Mutating a nanobody against a Sphaerotilaceae response regulator

An arginine in a loop of the target stands out at this site: in the starting model, the nanobody meets it with a salt bridge, a hydrogen bond and an aromatic ring. The target is a response regulator from Sphaerotilaceae, or possibly one domain of it. Nothing here is measured in a lab; both the structures and the effects of mutations are computed.

Target sequence: MNTTDAALPVLVVGADRATAELLREWLADSGCAVEEDPSRGSGPGRYALIVVDVPYPRQGKTEPLQRMAHEYPGTPVIALSPTFHPSVEPSGEAARALGVHAVLPKPLHRGTLVAAAHRLLQLPPPPP

Starting nanobody: DVQLVESGGGLVQPGGSLRLSCAYSGSTFNIFFMDWYRQAPGKERELVAGIKVAGTGYADSTNYADSVKGRFTISRDSAKNTVYLQMNSLKPEDTAVYYCNALKGLFGRALEYWGQGTQVTVSS

In silico complex, binder last:
Amino acid sequence: MNTTDAALPVLVVGADRATAELLREWLADSGCAVEEDPSRGSGPGRYALIVVDVPYPRQGKTEPLQRMAHEYPGTPVIALSPTFHPSVEPSGEAARALGVHAVLPKPLHRGTLVAAAHRLLQLPPPPP
Amino acid sequence: DVQLVESGGGLVQPGGSLRLSCAYSGSTFNIFFMDWYRQAPGKERELVAGIKVAGTGYADSTNYADSVKGRFTISRDSAKNTVYLQMNSLKPEDTAVYYCNALKGLFGRALEYWGQGTQVTVSS
């Protein structure tokens, strides 16, 4: 039996450099490795979580979300947008309307992002 | 922790079929992928077929390497704690050691588990 340390693969789509760097940094502490291009990743092109930056989701510009659902069925998706209300409930009506598992407003906060990721990944709580 | 044991390998003629089994034991909480990989002599280990284990409210999904699509089928029987790889229309290029693999998430890290492997040989 061979056991090795690994990371949970997370795909980030559509984020600018600053956002992608924050996501990489913040999710690394949770045991996640961020990929931005499936063709250049070190893994088999499968992901435990997907984060999609969508600038205008309510104006029907949701093609990246539809593509992720098609290419990665069963993988939870978080949608980010500056157009989401700061108080939006992450797994509420906005998420359901978009067919995603959570929505988060930009600008992002570390605590909110990490909590959403941990919930969707069903990770065990931190040790005492 | 998680232990994986493969079985069902052997020698088969081209066009034949085999069914591989991967029995898993231990805690399977937070398993994200349950996969079959293979490694032919002189080649790198490659994903053959996988199950993305779904969270609550979603169904598992499967994926396959292009070279095996339409010929191989991965499935899971949770009641028997077993993952299967049904291999049909076998070709000499399918000759390899087949490994069962799982990826488990923990706080702050993940662990990858491997079985010992089972040999599949396809030759006339």

Numbering runs sequentially along each chain and follows no antibody scheme. The nanobody's CDR3 and the adjoining W114 pair with the target backbone at N2, T4 and A6, while CDR1 covers target L8, R46, A48 and L121. Each variant is built on and compared with the template, the best design so far. Mutated positions always belong to the nanobody.

1. R to E at position 109 changes a CDR3 residue that forms a salt bridge with target D5. The predicted binding call is a large loss. The variant cannot be placed on the target with confidence, probably because reversing the charge turns attraction to D5 into repulsion.

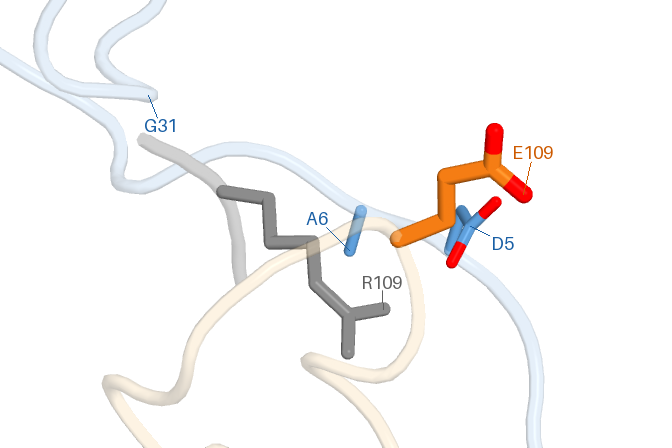
R to E at position 109 is laid onto the template's pose near target D5, A6 and G31, with the old side chain gray, the new one orange and target residues blue. These views use one predicted model apiece and draw its polar contacts as dashes; some don't hold up in repeat predictions, and the text doesn't count them.

2. N to G at position 30 changes a CDR1 residue that hydrogen bonds to the backbone of target Q122. The variant's predicted engagement likely remains steady, and the template stays. G30 makes no consistent contact, so that bond seems to contribute little.

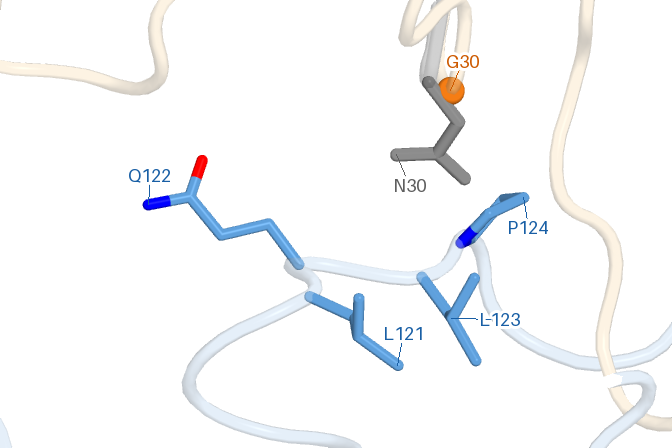
N to G at position 30 is shown with target L121, Q122, L123 and P124.

3. Y to W at position 58 exchanges a CDR2 ring that lies against target H101 and hydrogen bonds to it. The modeled complex suggests essentially unchanged binding, so Y58 stays. Tryptophan makes the same kinds of contact with H101, and its larger ring apparently adds nothing.

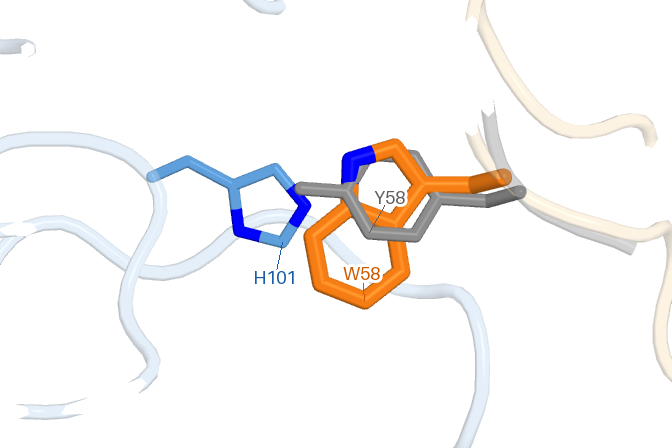
Y to W at position 58 is shown with target H101.

4. A to L at position 110 alters a CDR3 residue that pairs with the backbone of target A6 and nestles against A6, A7 and L8. The computed call is a large loss. No reliable arrangement of the complex emerges. Backbone pairing holds the chains close together here, which probably leaves too little room for leucine.

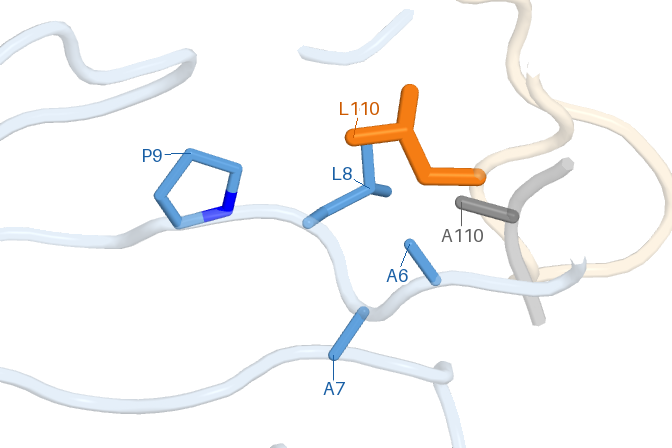
A to L at position 110 is shown with target A6, A7, L8 and P9.

5. F to L at position 32 replaces a CDR1 ring resting on target L8, A48 and L121. Predicted engagement likely fades, and the mutation is dropped. Leucine only grazes those residues, suggesting that it is too small to cover the patch. Nanobody F33 trades target P9 for A48, nanobody L111 picks up target D5, and nanobody N63 loses its hydrogen bond to target R46.

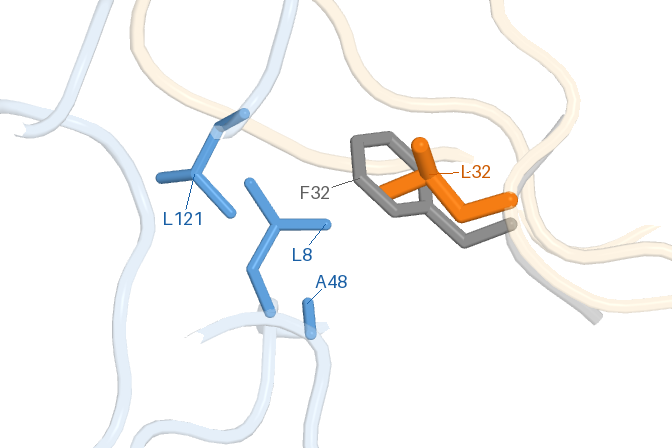
F to L at position 32 is shown with target L8, A48 and L121.

6. N to G at position 30 comes with K to M at position 52, in CDR2. N30 bonds to the backbone of target Q122, and K52 leans on target T75. The modeled complex suggests much looser binding, so neither is kept. No dependable placement is found. Since G30 alone is tolerated, suspicion falls on losing the lysine, although an effect of the combination cannot be excluded.

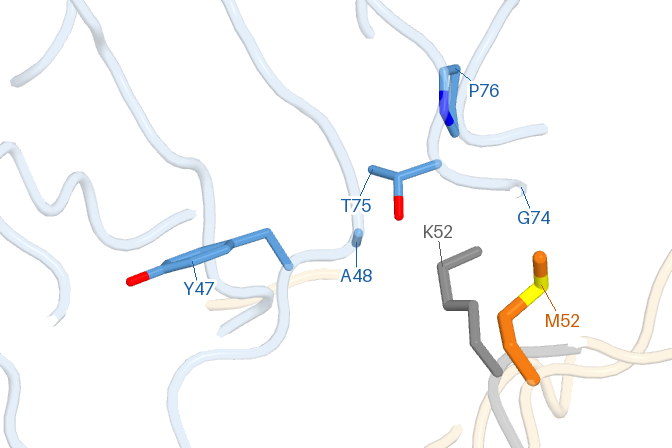
K to M at position 52 is laid onto the template's pose near target Y47, A48, G74, T75 and P76.

7. F to Y at position 107 adds a hydroxyl to a CDR3 ring lying against target H118, P125, P126 and P127. The predicted call is no change, and F107 stays. Tyrosine keeps the same partners, plausibly because either aromatic face sits well against proline rings.

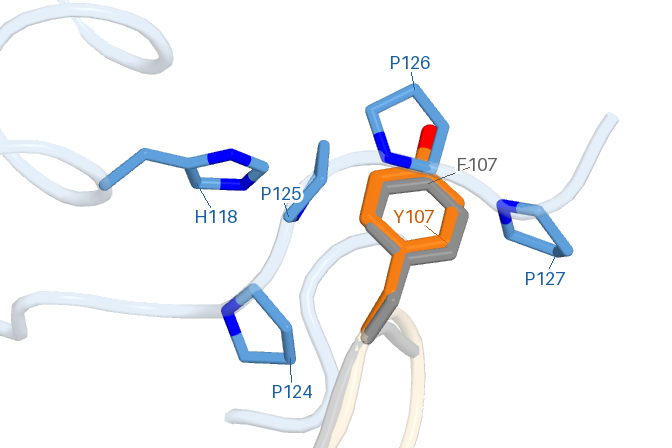
F to Y at position 107 is shown with target H118 and P124 through P127.

8. G to N at position 108 adds a side chain where CDR3 brushes target D29, S30 and G31. Predicted engagement likely intensifies, and this variant becomes the template. N108 forms a backbone hydrogen bond with target G31, while nanobody S61 loses its bond to the backbone of target P73. Asparagine may settle the loop in this setting, though the new bond need not be the cause.

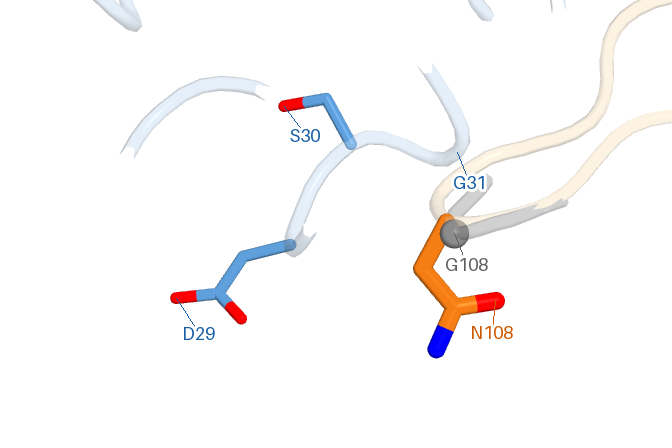
G to N at position 108 is shown with target D29, S30 and G31.

9. G to D at position 105 changes a CDR3 residue in faint contact with target L8, L123 and P124. Modeling suggests far looser binding than the template's, so G105 stays. The variant has no trustworthy docked position. A carboxylate is probably both too bulky and too costly to bury among these nonpolar residues.

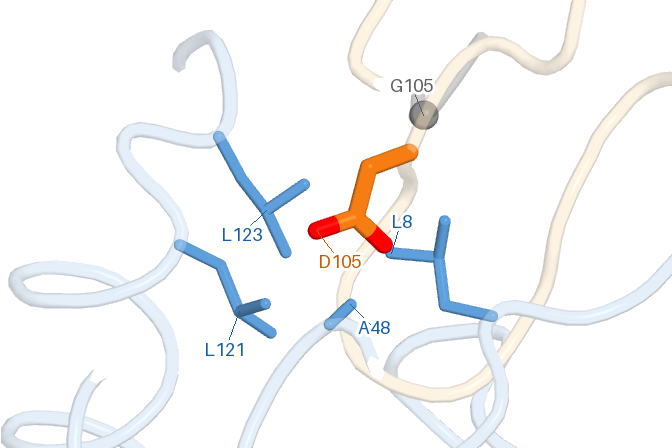
G to D at position 105 is laid onto the template's pose near target L8, A48, L121 and L123.

10. G to N at position 55 alters a CDR2 residue that just reaches target Q122. The computed call is no change, and the template stands. N55 also only skims Q122, so it appears to find no useful partner, although nanobody Y58 gains contact with target G74.

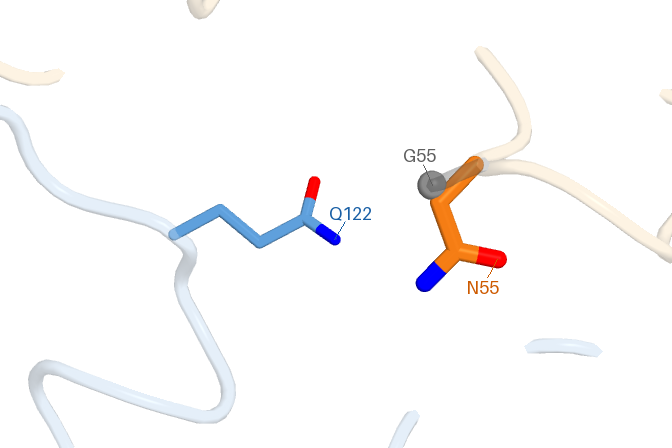
G to N at position 55 is shown with target Q122.

11. F to H at position 32 comes with G to S at position 55. F32 covers target L8, A48 and L121, and G55 lightly touches target Q122. Predicted engagement likely intensifies, and both mutations enter the template. H32 keeps the ring's contacts and hydrogen bonds to the backbone of target L121, while S55 hydrogen bonds to target Q122. Nanobody F33 gains target A48, and nanobody F107 releases target P125. Adding polar bonds while keeping a ring may explain the gain, but neither mutation can be credited alone.

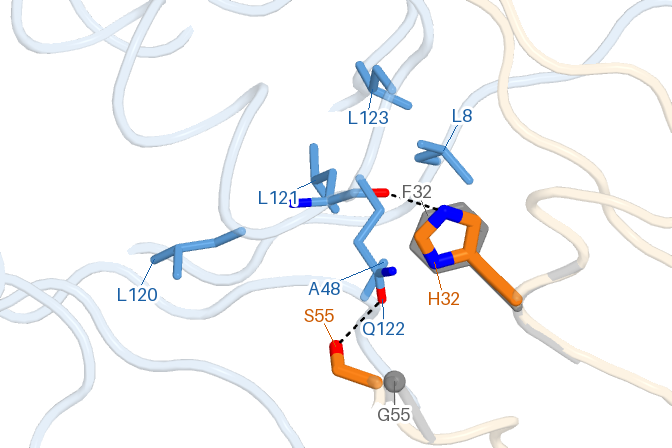
F to H at position 32 and G to S at position 55 are shown with target L8, A48 and L120 through L123.

12. L to F at position 103 enlarges a CDR3 side chain that sits against target L8. Modeling suggests that this greatly loosens binding, and L103 stays. The chains have no confident arrangement, perhaps because the rigid ring crowds the space around target L8.

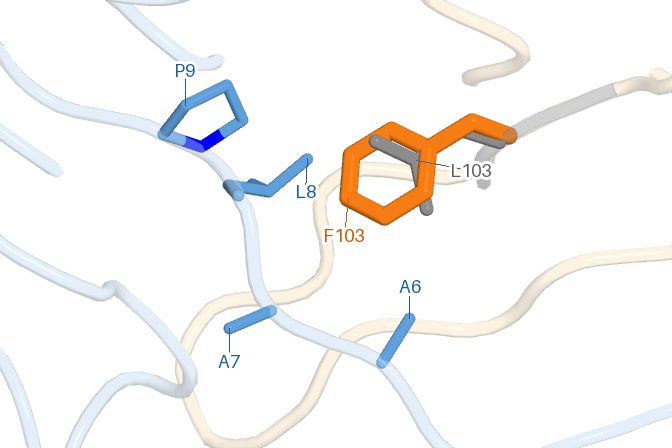
L to F at position 103 is laid onto the template's pose near target A6, A7, L8 and P9.

13. N to G at position 108 restores the starting residue where N108 pairs with the backbone of target G31. The predicted call is no change, so N108 stays. Glycine gives up that bond and only brushes target D29, S30 and G31. Nanobody N30 gains packing with target Q122, as does nanobody F107 with target H118 and P125, while nanobody A110 loses packing with target A6. These shifts may offset one another, and the benefit of N108 seems to depend on the surrounding sequence.

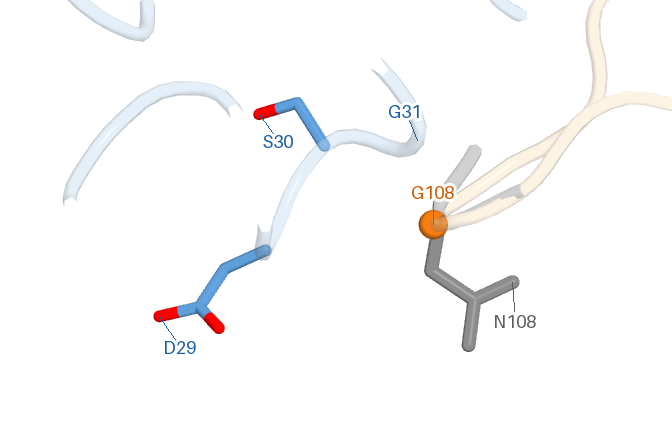
N to G at position 108 is shown with target D29, S30 and G31.

14. E to S at position 112 changes a CDR3 residue paired with the backbone of target T4. Predicted engagement likely intensifies, making this the template. S112 keeps the backbone bond. Nanobody Y58, L103 and F107 gain contact with target G74, A6 and P125, respectively, while nanobody N108 loses its bond to target G31 and nanobody L111 leaves target T3. Removing a negative charge near target D5 may help, though the contacts do not establish this.

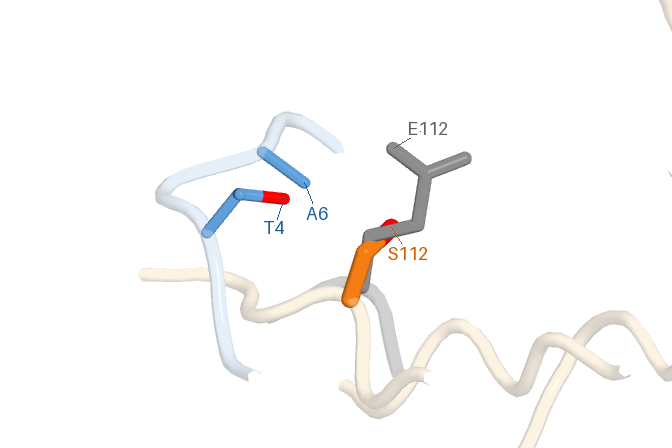
E to S at position 112 is shown with target T4 and A6.

15. N to G at position 30 is now made in the current template, where N30 still bonds to the backbone of target Q122. The modeled complex suggests much the same binding, and N30 stays. G30 scarcely reaches Q122, but nanobody F29 now rests against that residue, possibly compensating. Nanobody N108 loses contact with target S30.

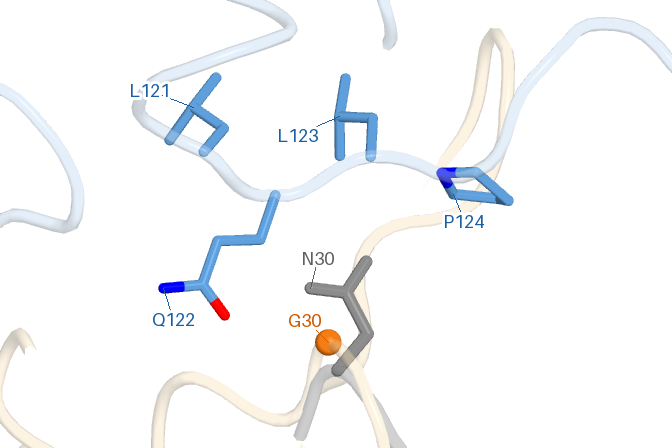
N to G at position 30 is shown with target L121 through P124.

16. T to I at position 28 comes with N to G at position 108. T28, in CDR1, has no lasting target contact, and N108 rests on target S30. The computed call is no change, so neither is adopted. I28 finds no steady partner, G108 grazes target D29, S30 and G31, and nanobody F29 gains target Q122. Neither position appears to carry much of this interface.

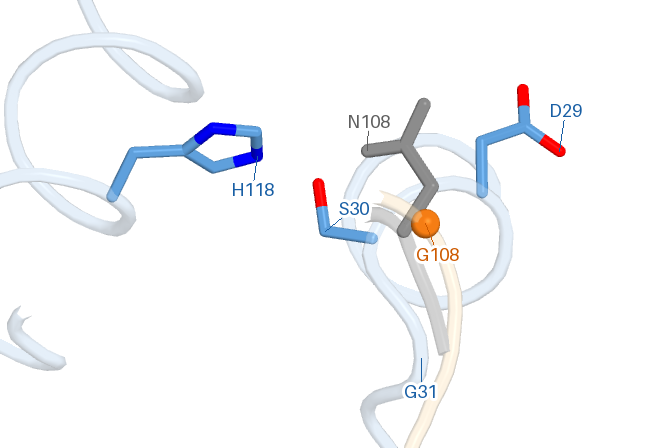
N to G at position 108 is shown with target D29, S30, G31 and H118.

17. T to I at position 28 is made alone, again replacing a residue without a regular target partner. Predicted engagement likely remains steady, and T28 stays. Isoleucine makes no consistent contact either, presumably because the position lies outside the interface.

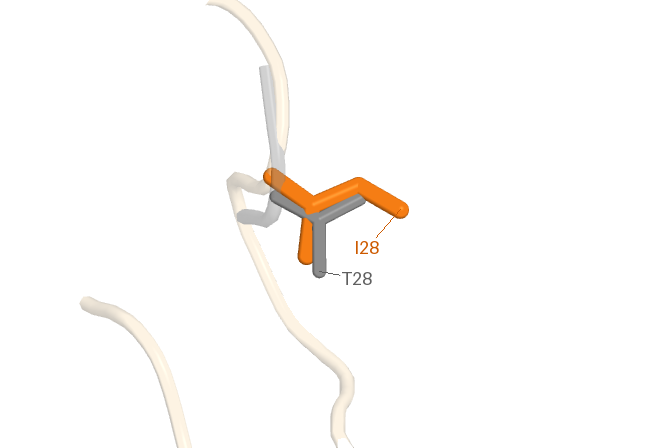
T to I at position 28 is shown, with no target residue close enough to draw.

The best design overall is variant 14, which carries F to H at position 32, G to S at position 55, G to N at position 108 and E to S at position 112. Its predicted binding is far better than that of the starting nanobody, and its interface is modeled with confidence.

Final nanobody: DVQLVESGGGLVQPGGSLRLSCAYSGSTFNIHFMDWYRQAPGKERELVAGIKVASTGYADSTNYADSVKGRFTISRDSAKNTVYLQMNSLKPEDTAVYYCNALKGLFNRALSYWGQGTQVTVSS

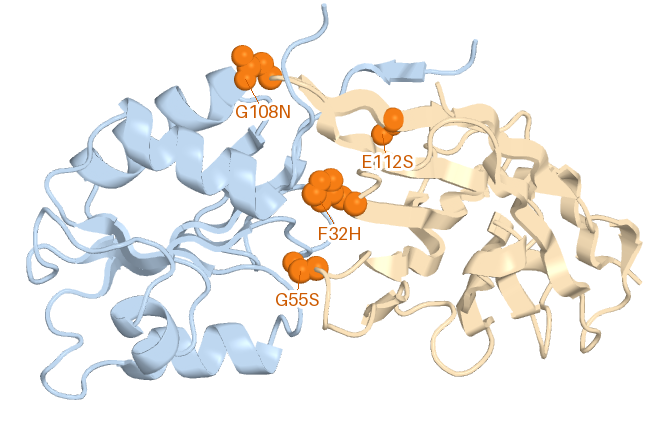
The whole final complex is shown with the target pale blue, the nanobody pale orange and the side chains that differ from the start as orange spheres.

The predictions favor a binder that pairs its backbone with the target's N-terminal stretch, using A110, S112 and W114 against target A6, T4 and N2. Along this stretch they prefer a small side chain at binder position 110, serine over glutamate at 112, and a positive charge at 109 to meet target D5.

They also favor a ring at binder position 32 over target L8, A48 and L121. Histidine together with serine at 55 does best, though in the final model S55 bonds to the backbone of target G74 instead of to Q122. Either aromatic residue tried serves at binder positions 58 and 107. Binder F33, D35 and N63 surround target R46, but their importance is untested. Binder positions 28 and 30 tolerate the single mutations tried, as does 108 in the later templates.

The changes to avoid, by these predictions, are extra bulk at binder positions 103 and 110, an acid at 105 or 109, leucine at 32, and methionine at 52 combined with glycine at 30. Most of these border target L8, where the models favor a close match in size, with leucine at 103, glycine at 105 and alanine at 110.